The binder covers a mostly helical surface of the uncharacterized 9.5 kDa protein from the HE65-PK2 intergenic region of Autographa californica nuclear polyhedrosis virus. This surface mixes nonpolar side chains with lysines and other polar groups, and the 73-residue minibinder lays two helices against it. All structures and outcomes here are computed, and none has been tested in the laboratory.

Target sequence: MSILKVVEACNLAHTFLKLGYLFRAKTCLDIALDNLELLRRKTNIKEVAVMLNKKTTECLQLKRKIDKKIAQRVLIKIYTIK

Starting binder: SRALRRAKRKALKRFIKDENKLQEVGRKVEEAEEAGEEGPALQALLAEARRLAKILDRIFDLIIDLQSAIANQ

Backbone model:
Amino acid sequence: MSILKVVEACNLAHTFLKLGYLFRAKTCLDIALDNLELLRRKTNIKEVAVMLNKKTTECLQLKRKIDKKIAQRVLIKIYTIK
Amino acid sequence: SRALRRAKRKALKRFIKDENKLQEVGRKVEEAEEAGEEGPALQALLAEARRLAKILDRIFDLIIDLQSAIANQ
């Protein structure tokens, strides 16, 4: 049930983001990306591949946003330490 | 066969339709999170996303089976 695993992993990622657990949110997105790759390997149907690639891009974009949040937290700590 | 190709086309159309519904539920989840909504409303949206995902997994498996059947003719 790879589509279900993608949806559940994305839901957990959003929950961890809401709670501020950035690294755990990233791990959930990696699980979603792994399941998306499994789905892509099962089919060559173009319309399905487009939908899978769109979700893959969304997960990668969210990972990049999480990395930016991690970097911003480090910068804030640097500027507030005196 | 022609019947198998017709069945695959129908399954693909349903997959696309239900995937679009899942995308819309995803937008509603994002809107609910941005508005700070908690509790039953958000949980209902997440449950709907899980329901659609289970349907999509069944349709995906059907499409793969039909593609294999067509290829083995």

Each mutant carries one or more swaps in the binder and is compared with the incumbent, the best design so far.

Is binding to the target worse or better with Glu33Ser?

Prediction: Neither; about unchanged. Glu33, late in the binder's first helix, only grazes target His14. The smaller serine grazes His14 and Lys18 of the target, so neither side chain engages this patch closely. The start remains the incumbent.

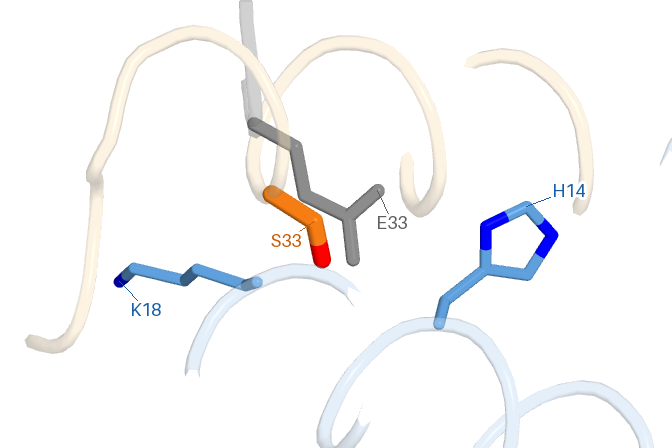
Glu33Ser beside target His14 and Lys18, with the old side chain gray, the new one orange and target residues blue. The close-ups each come from a single predicted structure, whose polar contacts are dashed; the text follows the consensus of the predictions, so the two can differ.

What does Gln67Glu do to the binder's affinity?

Prediction: Nothing discernible. Gln67, in the second helix, rests against target Ile45, while the similarly sized but charged glutamate only brushes target Lys42, Asn44 and Ile45. That packing seems to matter little, and Gln67 stays.

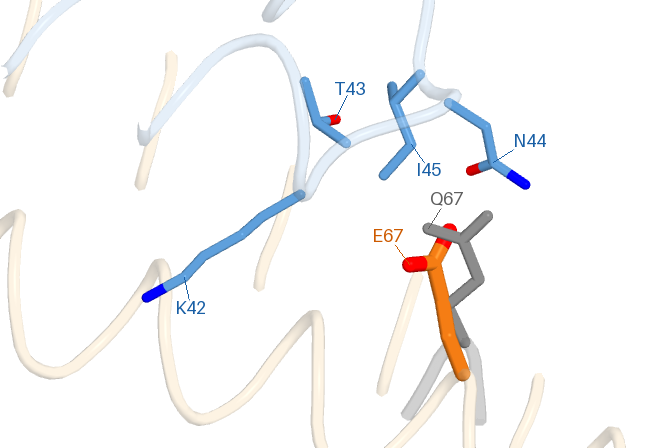
Gln67Glu with target Lys42, Thr43, Asn44 and Ile45.

What is the call on Lys54His: keep, cut or indifferent?

Prediction: Cut; binding worsens. In the binder's second helix, lysine and histidine both lie against target Met1 and Leu4, so the local contacts do not explain the drop. Farther off, the first helix loses contacts with target Ile45 and Glu47 and a hydrogen bond to the target's own Lys54.

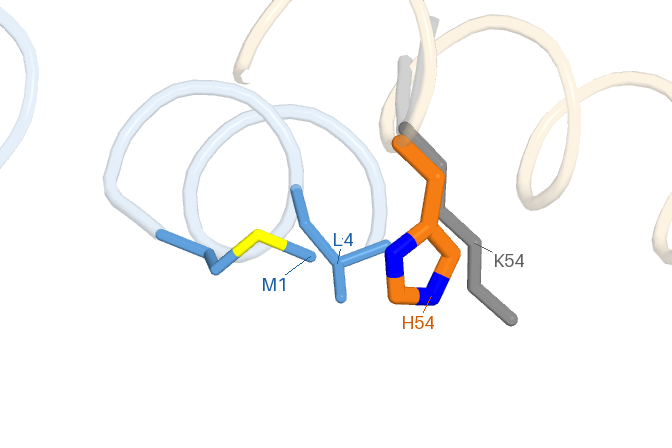
Binder swap Lys54His with target Met1 and Leu4.

Does Gln23Asp help or hurt?

Prediction: Neither. Gln23, in the first helix, hydrogen-bonds to target Lys54, and aspartate turns this into a salt bridge. The attraction may be offset by the cost of drawing charged groups away from water. The swap is left behind.

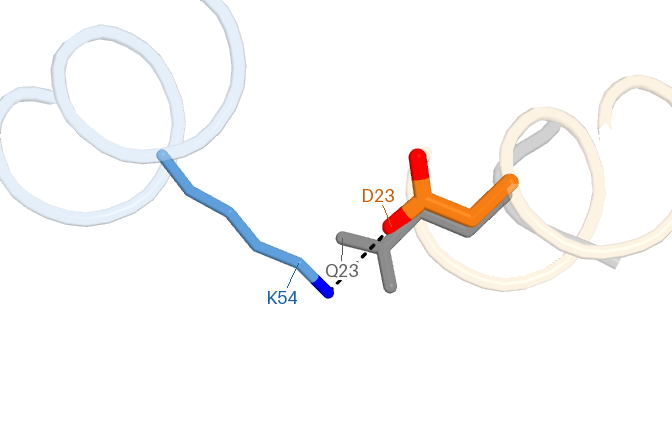
Gln23Asp with target Lys54.

Is binding worse or better with Phe60Asp?

Prediction: Far worse. Phe60 reaches from the second helix to target Leu39, Lys42, Thr43 and Val48. With aspartate, the binder can no longer be placed reliably on the target. A short, charged side chain probably cannot replace a ring that covers so much nonpolar surface, and Phe60 stays.

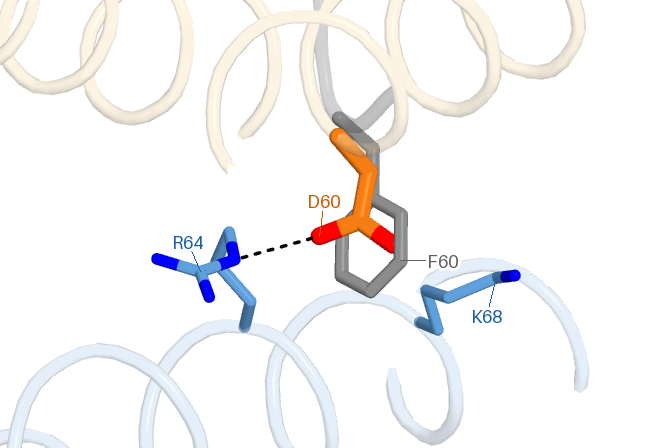
Phe60Asp with target Arg64 and Lys68, the old binder laid onto the new pose.

How do Ile16Leu and Lys54Val together affect affinity?

Prediction: Affinity increases slightly. Leu16, in the first helix, meets target Glu47 and Met51 as isoleucine does, and binder Val54 keeps lysine's partners, target Met1 and Leu4. Binder Gln23 loses its hydrogen bond. These contacts offer no clear reason for the gain, and neither swap can claim it alone. Both enter the new incumbent.

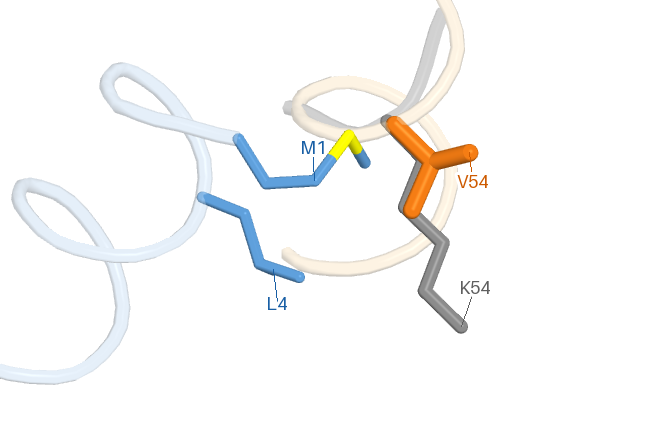
Binder swap Lys54Val with target Met1 and Leu4.

Keep, cut or indifferent for Gln23Arg?

Prediction: Indifferent; binding is flat. Gln23 now only skims target Lys54. Arginine presses against that lysine, bringing like charges close, but also forms a salt bridge with target Glu58. The two effects may cancel, or this position may simply contribute little, as aspartate also suggests. The incumbent stands.

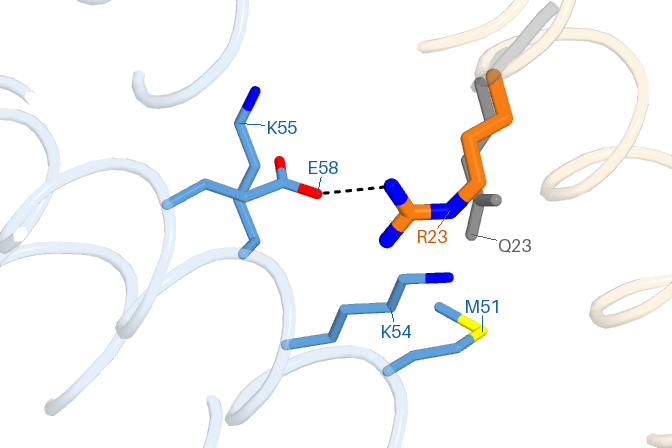
Gln23Arg with target Met51, Lys54, Lys55 and Glu58.

Does Glu19Trp help or hurt?

Prediction: It helps. Glu19, midway along the first helix, packs against target Met51 alone. Tryptophan keeps that contact and spreads across target Ile3, Leu52 and Lys55. An aromatic ring likely suits this largely nonpolar patch better than a carboxylate does. Elsewhere, binder Glu30 and Glu33 gain hydrogen bonds to target His14 and Thr15, respectively. Trp19 is carried forward.

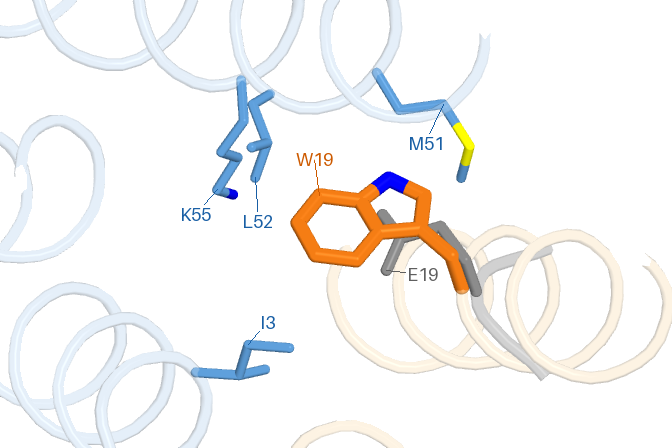
Glu19Trp with target Ile3, Met51, Leu52 and Lys55.

Is binding worse or better with Glu30Lys?

Prediction: Neither; about unchanged. Glu30, in the first helix, leans on target His14 and hydrogen-bonds to it, whereas lysine finds no lasting partner. The bond from binder Glu33 to target Thr15 also disappears, which suggests that neither hydrogen bond is worth much. Glu30 stays.

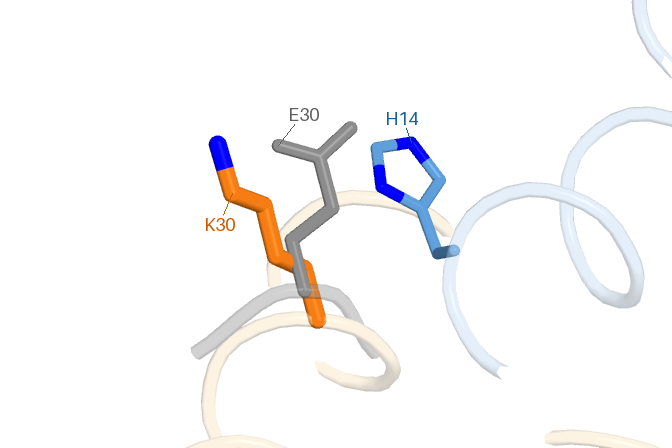
Glu30Lys with target His14.

What is the effect on affinity of Arg6Lys with Val54Lys?

Prediction: None discernible. Position 6, early in the first helix, has no persistent contact with the target as either residue. Lysine at binder position 54 still touches target Leu4 but not Met1. Valine therefore looks dispensable, although it remains in the unchanged incumbent.

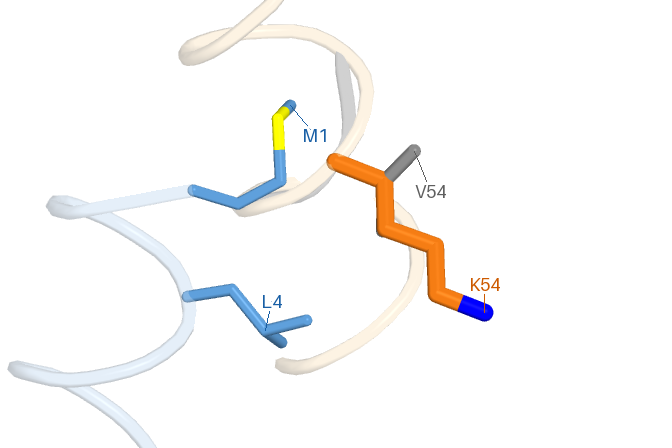
Binder swap Val54Lys with target Met1 and Leu4.

What is the call on Trp19Ser with Leu46Lys: keep, cut or indifferent?

Prediction: Cut; binding worsens sharply. Serine removes the ring that covers target Ile3, Met51, Leu52 and Lys55, while lysine puts a charge where Leu46, in the second helix, meets target Asn11. No dependable bound arrangement emerges. Losing the ring is a plausible cause, but the two swaps cannot be separated here.

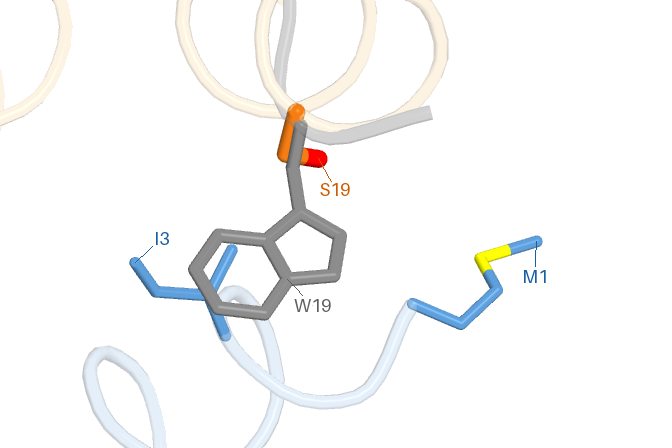
Trp19Ser with target Met1 and Ile3, the old binder laid onto the new pose.

Do Glu33Ile, Ala49Ser and Gln67Glu together help or hurt?

Prediction: They help. Ile33 trades glutamate's hydrogen bond to target Thr15 for packing against His14, Thr15 and Lys18, and neighbouring binder Glu34 gains a backbone hydrogen bond to that lysine. In the second helix, Ala49 makes only glancing contact with target Val7 and Asn11, whereas serine hydrogen-bonds to Asn11. Glu67 gives up glutamine's hydrogen bond to target Asn44 and settles against Ile45.

Gln67Glu alone is neutral in the starting design, so the gain may come from isoleucine's nonpolar bulk, serine's hydroxyl or both, though neither is tested alone. All three swaps join the incumbent.

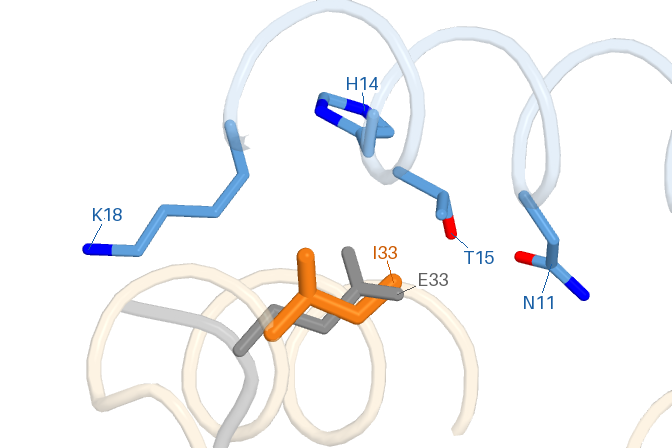
Glu33Ile with target Asn11, His14, Thr15 and Lys18.

How does affinity respond to Leu16Ile, Trp19Phe and Ile64Val?

Prediction: It shows no discernible change. Ile16 retains leucine's contacts with target Glu47 and Met51. Phe19 keeps only target Met51 among tryptophan's partners, and Val64, in the second helix, holds target Lys42 but loses Thr43. A smaller aromatic ring may suffice at position 19, or new contacts elsewhere, such as binder Phe60 against target Val48, may compensate. None of these swaps is carried forward.

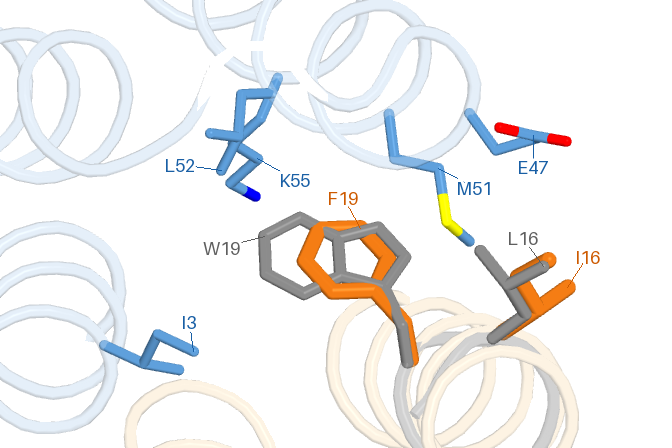
Trp19Phe and Leu16Ile with target Ile3, Glu47, Met51, Leu52 and Lys55.

Does Trp19Ile with Gly36Ser help or hurt?

Prediction: It hurts badly. Isoleucine replaces the broad ring over target Met51 and its neighbours, and serine replaces a loop glycine that lightly touches target Lys18. The binder's placement becomes too uncertain to read new contacts. Being nonpolar may not be enough at position 19, but the loop may also need glycine's backbone freedom. Both swaps are dropped.

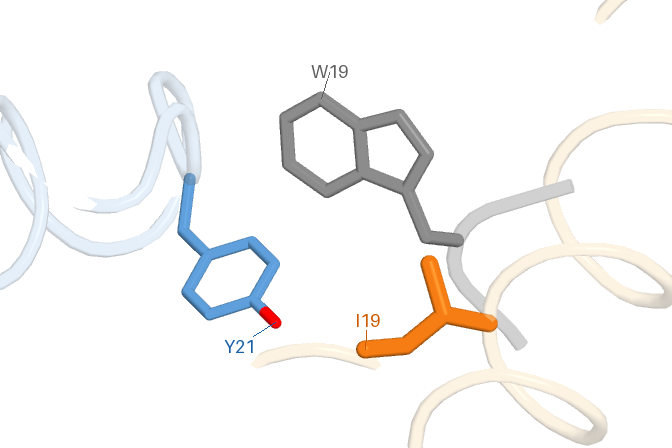
Trp19Ile with target Tyr21, the old binder laid onto the new pose.

The best design overall carries Ile16Leu, Glu19Trp, Glu33Ile, Ala49Ser, Lys54Val and Gln67Glu. It is predicted to bind far better than the start, with a confidently modelled interface.

Final binder: SRALRRAKRKALKRFLKDWNKLQEVGRKVEEAIEAGEEGPALQALLAESRRLAVILDRIFDLIIDLESAIANQ

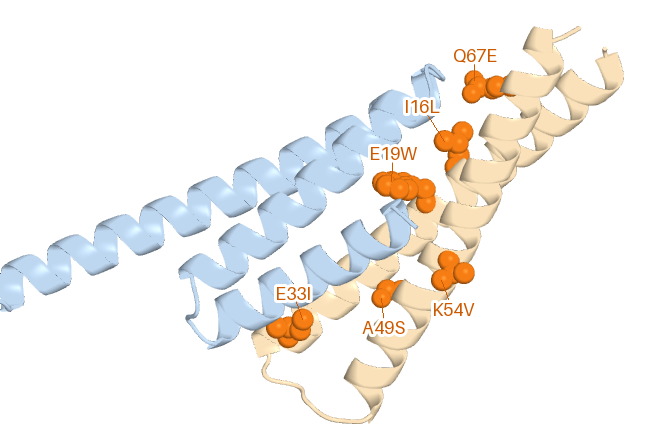
The final complex, with the target pale blue, the binder pale orange and side chains that differ from the start as orange spheres.

For this target, the predictions favor two aromatic anchors on the binder: Phe60 against target Leu39, Lys42 and Thr43, and Trp19 over target Ile3, Met51, Leu52 and Lys55. Phenylalanine is also tolerated at 19 alongside other swaps. Binder Phe15, Ala53 and Leu56 gather around target Ile3, while binder Asp57 hydrogen-bonds to the backbone of target residues 2 to 4, although no mutant tests these positions. Near target Asn11 to Lys18, the favored combination includes a nonpolar isoleucine at binder position 33 and a small hydrogen-bonding serine at 49.

Changing the charge at binder positions 23, 30 or 67 alone brings no predicted benefit. The predictions argue against aspartate at 60 and histidine at 54 and, less certainly because other swaps accompany them, against serine or isoleucine in place of the ring at 19.